Interface review of an antibody Fv against an antibiotic biosynthesis monooxygenase

The starting design was an antibody Fv modelled against an antibiotic biosynthesis monooxygenase from Actinomycetota, with its light chain (LC) on the target's strands and its heavy chain (HC) along a helix and the following loop. All structures here were computed rather than measured, so every effect on binding is a prediction.

Target: MSVQIVRFTTSATDVPAVEAAIETMVAAIHRERPPGTRFSSWKLADGVTFLNVLELEDGVDNPLLGIPECRAYQKELARWVAEPPRPQPVTVVGAYA

Starting design: VH: QVQLVQSGAEVKKPGSSVKVSCKASGYTFDNYFISWVRQAPGQGLEYLGYIEPEEGWANYNEKFKGRVTITADKSTSTAYMELSSLRSEDTAVYYCARIPLWDFDDDNEDVWGQGTMVTVSS VL: DVVMTQSPLSLPVTLGQPASISCRSSQSLGRQLLSSTLNWFQQRPGQSPRRLIYKVSNRDSGVPDRFSGSGSGTDFTLKISRVEAEDVGVYYCMQASLAGITFGQGTKLEIK

Predicted structure:
């Protein structure tokens, strides 16, 4: 099990577009049902900072790159962020499912 | 017709700064990242950073963070790279490049400037 | 940062023979959340670099089909099926994502 976390901040003006793109991406992930993959997106209390979390089972590549809506999201991300998106290095301490 | 034309060669003393310009033509400047890459004599390519010219933010190689500043002027379609606190190890050819990446249509050609030799000597 | 390690660094090849260049990343490119691409560049003597391959295996326009890229995860390969005199130069792999971009050390291809 690996966990990848990316944090980014956007402008208040762009928040609705970011949320809409994430909703579209998540709907496509539900459609495709990639195995060994969990994805979640969180908007922090400041209303403009997002955390995207990808969990992959061992031996599973990130399947989201094969989904057109996920690629579309990635293409637009640079135009929404106020600075480069930040990978957050993490070590899994524990999990319950 | 897509071109990146860089400013001319520079000779600098240690401890000074250099600012290299990169004028773009033949495409919509705001639509592509501009990358900066250097190559010391006889050495490989070393990535310095890139700028997103529409929003104006840049991402830097951590090795150079604090010494390098990358900017863009949309009104003149020109990107700039400034390197401060120069050392003899900074002697290199500095390139700007439009390299289509994850953010644009990948099948467009990369375009490189002609390179700018920066020599740092006492 | 993602580190790209090329092998070999020097590659003497007989004209007409195949050549193979390896590039290994310190992190799996296929497991990252931010889209990460693997590219190959050629720099002929005295010239600016030029991209040959993007997204692992796609040839840029005008690149001969004797060049091919492959790989996944941490291991990537550029192959030249039959080396020609014009192929002399230095070859670089490059990893790219919004989080950062890094080159390998380069592989100098020479005709022996």

Numbering is sequential along each chain, and residues without HC or LC belong to the target. In CDR-L1, LC Leu33 and LC Leu34 lay against the strand surface around Val6, while the loop's backbone hydrogen-bonded to Asn62 and Gln74. CDR-L3 reached Pro85 and Pro87. In CDR-H2, HC Trp57 covered Ala78 and Val81 through Pro84, and HC Glu52, HC Glu54 and HC Glu55 gathered around Arg79.

The first variant combined LC Gly30→His and LC Ser35→Gln, at positions whose backbones bonded to Asn62 and Gln74, respectively. The modelled complex appeared far less stable than the start, which remained the current lead. No reliable pose emerged. Larger side chains may have distorted the loop, though either substitution could have been responsible.

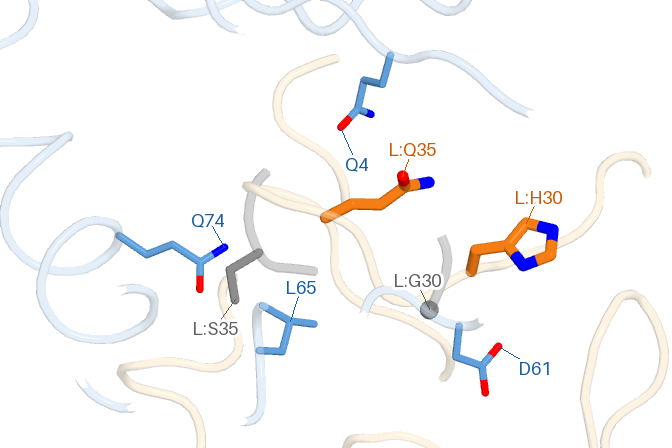
LC Gly30→His and LC Ser35→Gln, with old side chains gray, new ones orange, and target Gln4, Asp61, Leu65 and Gln74 blue. Throughout, dashed lines are the polar contacts of just the one model drawn; the discussion ignores those that don't recur across predictions.

LC Leu34→Val shortened a side chain that touched Val6, Pro85 and Pro87. The predicted interaction lost much of its strength against the current lead, and the Fv could not be placed with confidence. Valine is also hydrophobic, so leucine's reach and shape probably mattered.

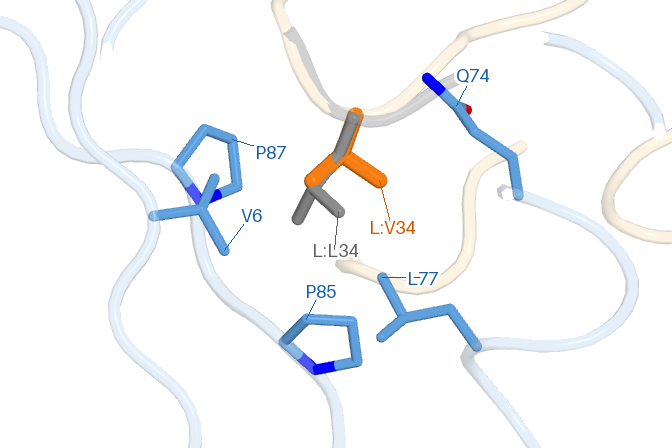
LC Leu34→Val near target Val6, Pro85 and Pro87.

HC Asn59→Asp put a charge on a residue resting against Pro84. With it, the binder was predicted to grip far worse, and its position became uncertain. The two side chains are nearly the same size, which suggests a cost for shielding a carboxylate from water beside the proline ring.

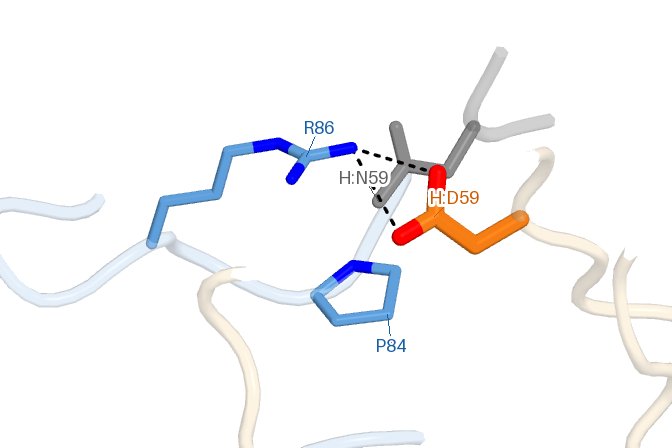
HC Asn59→Asp near target Pro84 and Arg86.

HC Glu52→Phe replaced a salt-bridge partner of Arg79, and the accompanying HC Trp102→Asn changed a CDR-H3 residue with no steady contact. The pair was predicted to make a far better binder and became the current lead. HC Phe52 lay against Ala78 and Arg79, while HC Asn102 stayed unengaged, and HC Lys65 came near the like-charged Arg86. The ring plausibly suited alanine's methyl group and arginine's aliphatic stem, but removing the tryptophan may also have contributed.

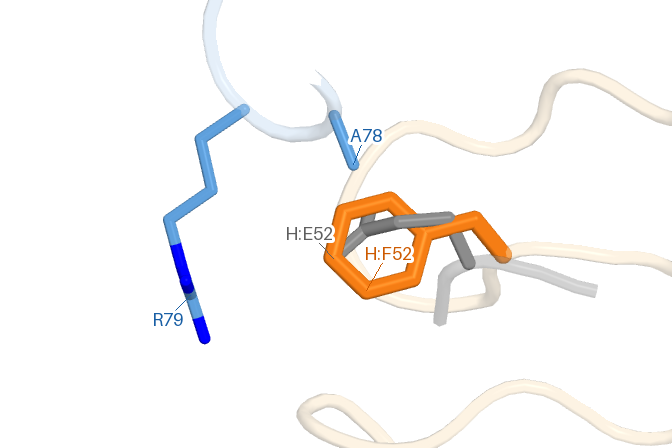
HC Glu52→Phe near target Ala78 and Arg79.

HC Asn59→Phe and LC Leu34→Tyr introduced rings where the old residues met Pro84 and the Val6 patch, respectively. The computed complex appeared far less stable than the current lead and had no dependable pose. Crowding at either site was a possible cause.

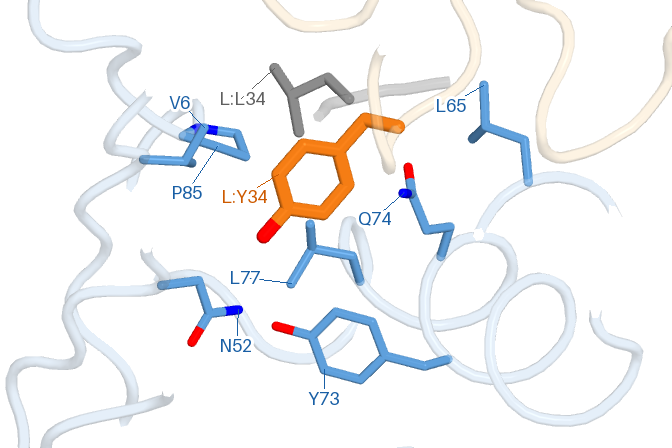
LC Leu34→Tyr, overlaid on the earlier design's pose, near target Val6, Tyr73, Leu77 and Pro85.

HC Pro100→Ser altered a CDR-H3 residue with no lasting target contact. The predicted interaction gained strength, and the variant became the current lead. Serine made no steady contact either, so the contacts do not explain the gain. Releasing proline's backbone constraint may have helped the loop settle.

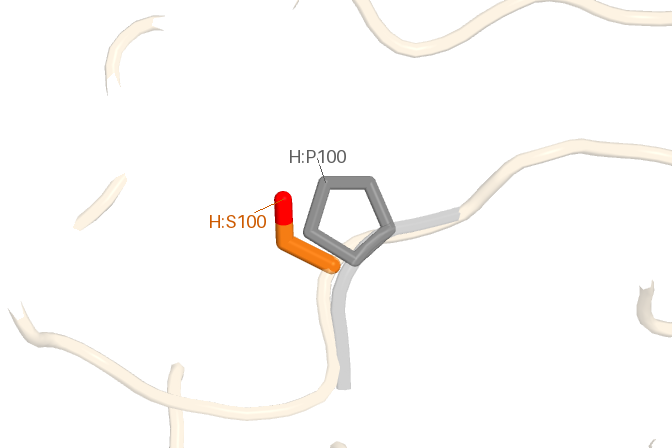
HC Pro100→Ser, with no target residue close enough to draw.

LC Leu33→His was paired with LC Leu34→Val. LC Leu33 had touched Val6, Asn52 and Leu54 and made backbone bonds to Gln4 and Gln74, while its neighbour met Val6, Pro85 and Pro87. This binder was expected to grip far worse than the current lead, and no clear pose was found. The valine had already been damaging alone, so histidine's share remained unknown.

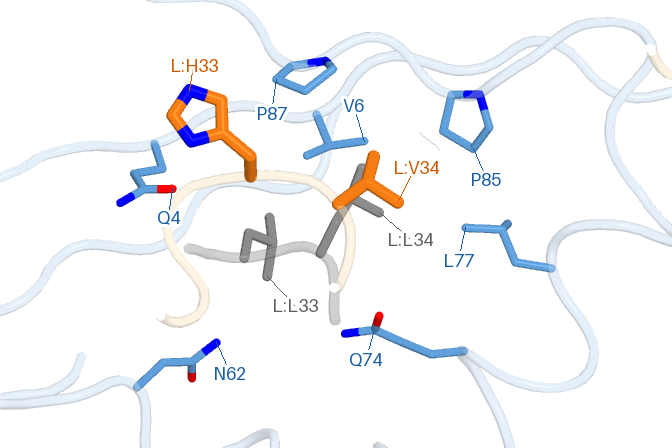
LC Leu33→His and LC Leu34→Val, overlaid on the earlier design's pose, near target Gln4, Val6, Gln74 and Pro87.

LC Arg31→Leu removed a side chain that touched Leu56 and hydrogen-bonded to Ser2 and the backbones of Glu57 and Val60. Predicted binding was essentially unchanged, and the current lead was kept. The leucine rested on Ser2, and LC Leu33 picked up Phe39. The arginine's bonds may have offered little over bonds to water, or the new packing may have compensated.

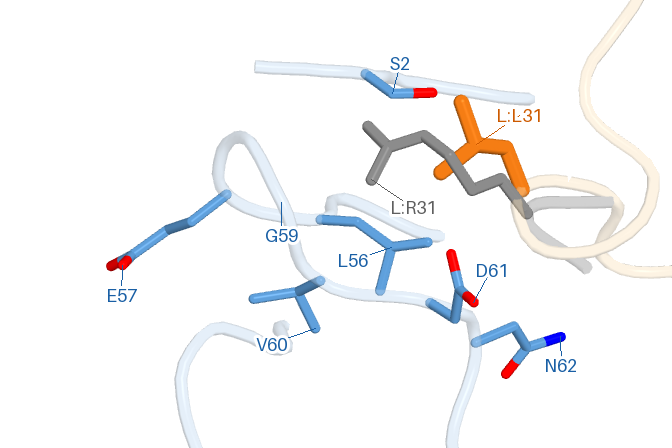
LC Arg31→Leu near target Ser2, Leu56, Glu57 and Val60.

LC Leu98→Gln changed the CDR-L3 residue lying against Pro85. Carrying it, the modelled complex appeared far less stable than the current lead, with no trustworthy placement. A polar amide was probably a poor match for this nonpolar surface.

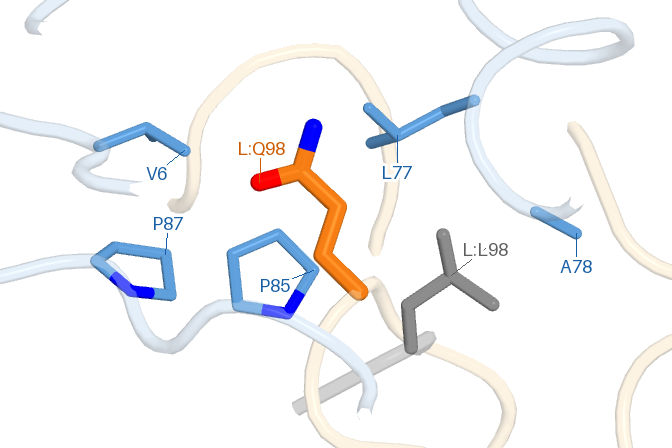
LC Leu98→Gln near target Leu77, Ala78 and Pro85.

HC Asn102→Phe and LC Ser36→Val replaced two residues that had no consistent target contact. The computed interaction gained strength, and both were carried into the current lead. HC Phe102 settled against Gln74 and Lys75, while LC Val36 remained unengaged. HC Asp105 also formed a salt bridge with Lys75, and LC Leu33 added packing against Gln4 and a backbone bond to Asn62. Fuller coverage of the helix was a likely reason, although an indirect effect of the valine could not be excluded.

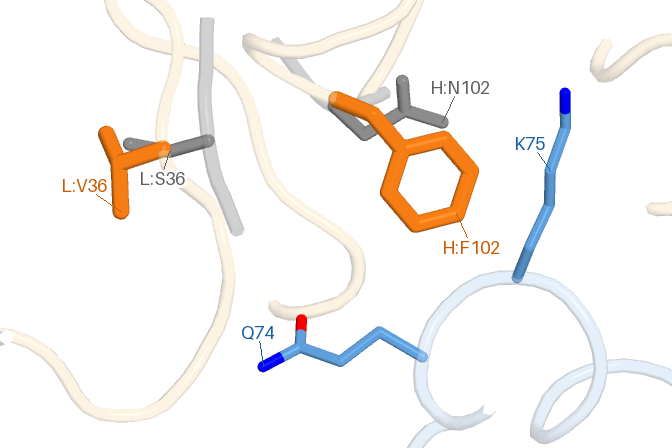
HC Asn102→Phe and LC Ser36→Val, shown with target Gln74 and Lys75.

HC Ala58→Val enlarged a residue that only grazed Pro84. The binder was predicted to hold the target far less well than the current lead. Valine still only brushed Pro84, but HC Phe33 lost Ala78, and HC Phe52 and HC Glu54 lost their packing against Arg79. HC Trp57 gained Leu77 and Pro85, and LC Arg31 gained a backbone bond to Gln4. The branched side chain seems to have shifted how CDR-H2 sat on the helix.

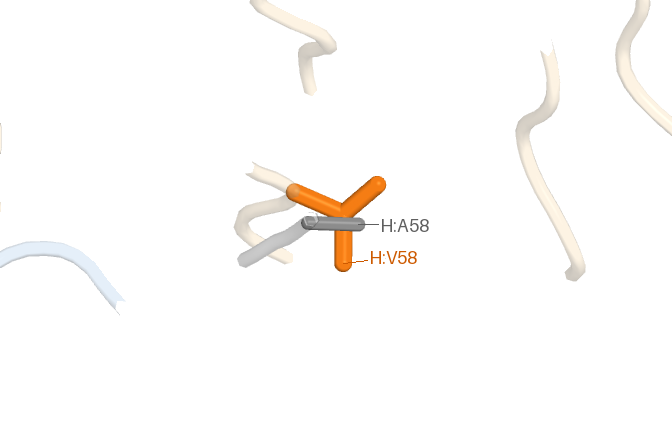
HC Ala58→Val, with no target residue near enough to show.

HC Phe104→Glu and LC Leu34→Gln made two hydrophobic residues polar, the former having touched Arg71 and Lys75 and the latter Val6 and Pro87. Against the current lead, they were predicted to leave a far poorer binder, without a well-defined pose. Any attraction between glutamate and the basic helix residues apparently failed to offset lost nonpolar packing at one or both sites.

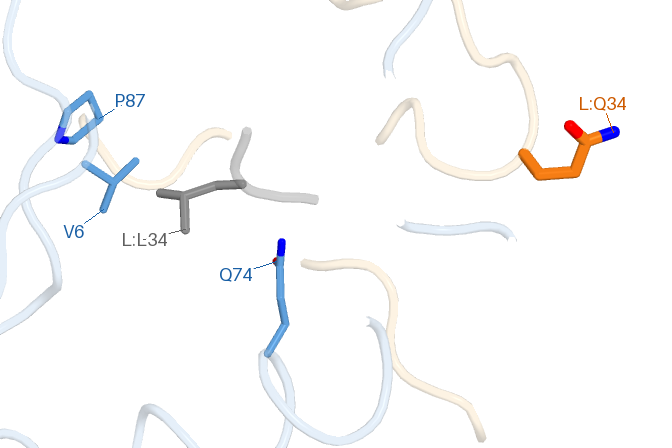
LC Leu34→Gln, overlaid on the earlier design's pose, near target Val6, Gln74 and Pro87.

HC Phe52→Asn came with LC Leu33→Ile. The phenylalanine had covered Ala78 and Arg79, and the leucine Gln4, Val6 and Asn52 through Leu54. The modelled complex appeared about as stable as the current lead, which was retained. HC Asn52 hydrogen-bonded to the Ala78 backbone, and LC Ile33 touched Gln4, Val6, Leu54 and Pro87. LC Leu34 gained Pro85 and LC Leu98 gained Ala78, while HC Glu54 stopped packing against Arg79. These exchanges may have balanced, suggesting that a ring was not essential at HC position 52.

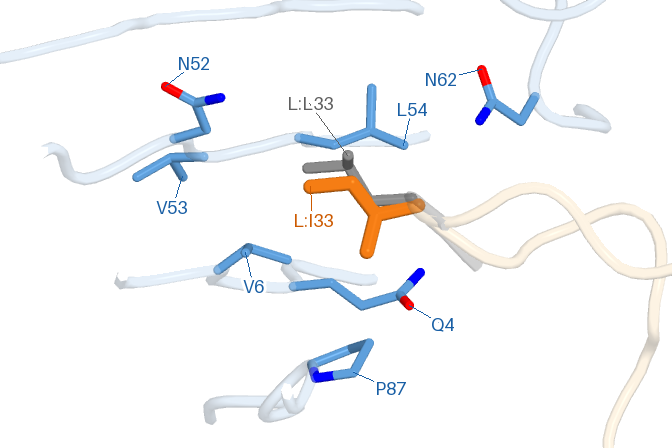
LC Leu33→Ile near target Gln4, Val6, Leu54 and Pro87.

HC Phe104→Thr removed the ring lying along Arg71 and Lys75. The predicted interaction lost strength against the current lead. Threonine reached only Lys75, and both the HC Asp105 salt bridge and the LC Leu33 backbone bond to Asn62 disappeared. The ring probably covered the long stems of the basic residues and helped position the adjacent aspartate.

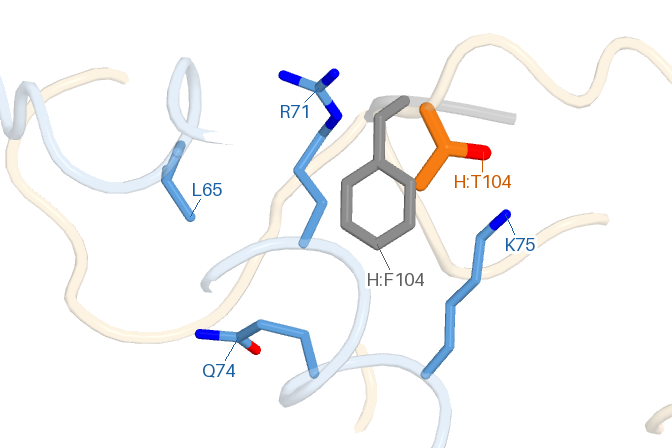
HC Phe104→Thr near target Leu65, Arg71, Gln74 and Lys75.

HC Phe102→Tyr added a hydroxyl to the ring on Gln74 and Lys75, while LC Leu33→His replaced the leucine on the strands around Val6 and Leu54. With both, the binder was expected to grip far worse than the current lead, and its pose was unresolved. A polar imidazole may fit that surface badly, but neither substitution was tested alone.

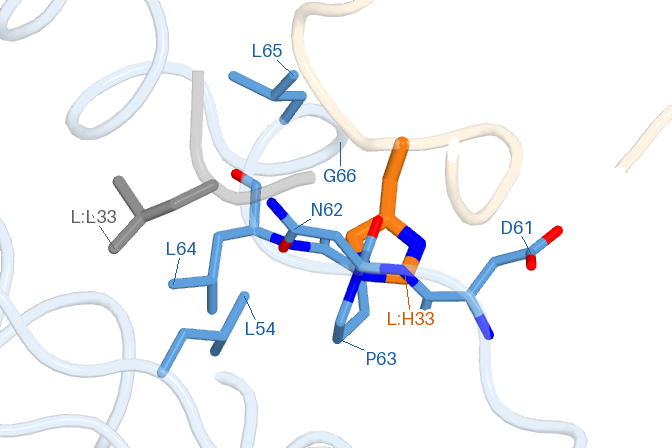
LC Leu33→His, overlaid on the earlier design's pose, near target Leu54, Asn62 and Leu65.

LC Gln32→Thr changed a residue whose backbone bonded to Asn62, and LC Ala99→Tyr enlarged one that touched Pro87. Together they were predicted to give a far poorer binder than the current lead, with no convincing placement. Threonine's branching may have strained CDR-L1, or tyrosine may have lacked room beside the proline.

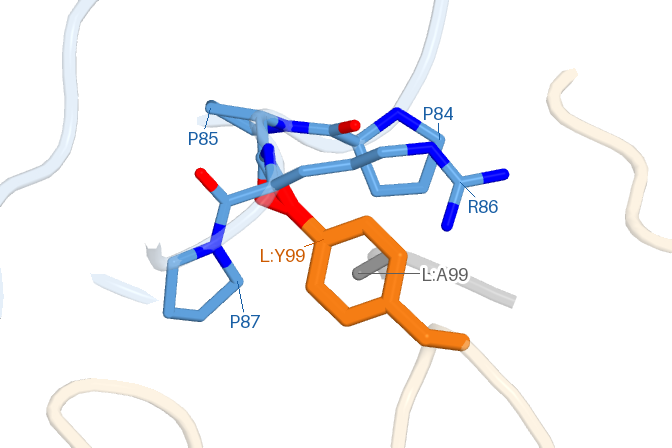
LC Ala99→Tyr near target Pro84, Pro85, Arg86 and Pro87.

HC Trp57→Glu replaced the residue that spanned Ala78 and Val81 through Pro84 and hydrogen-bonded to the backbones of Ala78 and Val81. The computed complex appeared far less stable than the current lead. Glutamate merely skimmed Ala82, and HC Phe33 and HC Phe52 lost their helix contacts. New salt bridges, from HC Glu55 to Arg79 and HC Asp103 to Arg71, did not compensate. The broad indole likely anchored its neighbours as well as itself.

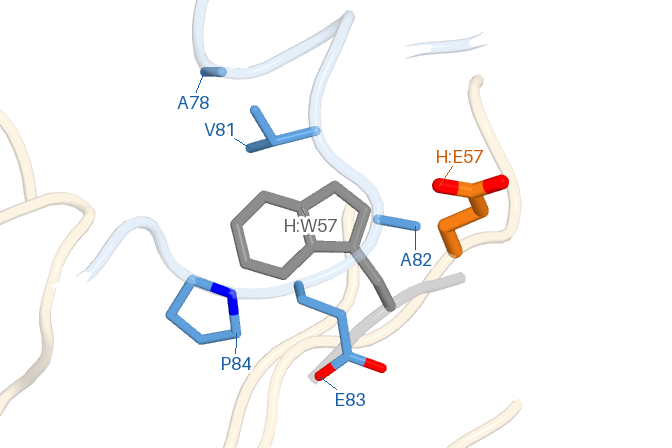
HC Trp57→Glu near target Ala78 and Val81 through Pro84.

The best design overall carried HC Glu52→Phe, HC Pro100→Ser, HC Trp102→Phe (by way of asparagine) and LC Ser36→Val. It was predicted to bind far better than the start, with a confidently modelled interface.

Best design: VH: QVQLVQSGAEVKKPGSSVKVSCKASGYTFDNYFISWVRQAPGQGLEYLGYIFPEEGWANYNEKFKGRVTITADKSTSTAYMELSSLRSEDTAVYYCARISLFDFDDDNEDVWGQGTMVTVSS VL: DVVMTQSPLSLPVTLGQPASISCRSSQSLGRQLLSVTLNWFQQRPGQSPRRLIYKVSNRDSGVPDRFSGSGSGTDFTLKISRVEAEDVGVYYCMQASLAGITFGQGTKLEIK

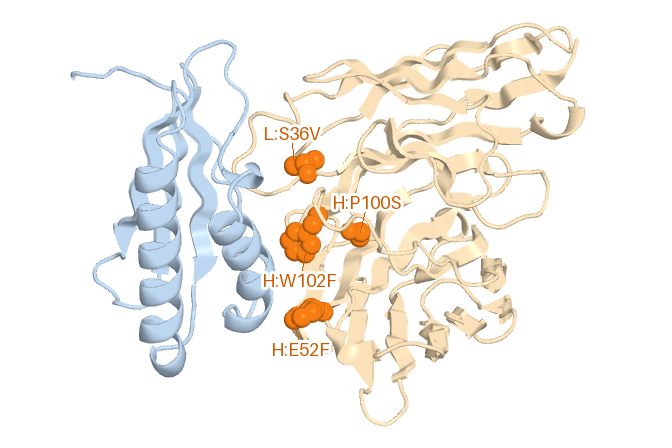
The whole final complex, with the target pale blue, the binder pale orange and side chains that differ from the start as orange spheres.

For this target, the predictions favored closely fitted nonpolar side chains supported by backbone hydrogen bonds. On the strands and nearby prolines, that meant LC Leu34, LC Leu98 and an aliphatic residue at LC position 33, where isoleucine was tolerated in a paired variant. Along the helix and following loop, it meant HC Trp57 and HC Phe104, with HC Asp105 paired to Lys75. Serine was preferred over proline at HC position 100. HC Phe102, LC Val36 and a neutral residue at HC position 52 were supported only in combination, while LC position 31 accepted either arginine or leucine.

The predictions argued against shortening LC Leu34, making LC Leu98 polar, giving up the rings of HC Trp57 or HC Phe104, and placing valine at HC position 58 or aspartate at HC position 59. Paired variants also cautioned, less conclusively, against histidine at LC position 33 and added bulk at LC positions 30, 34, 35 and 99.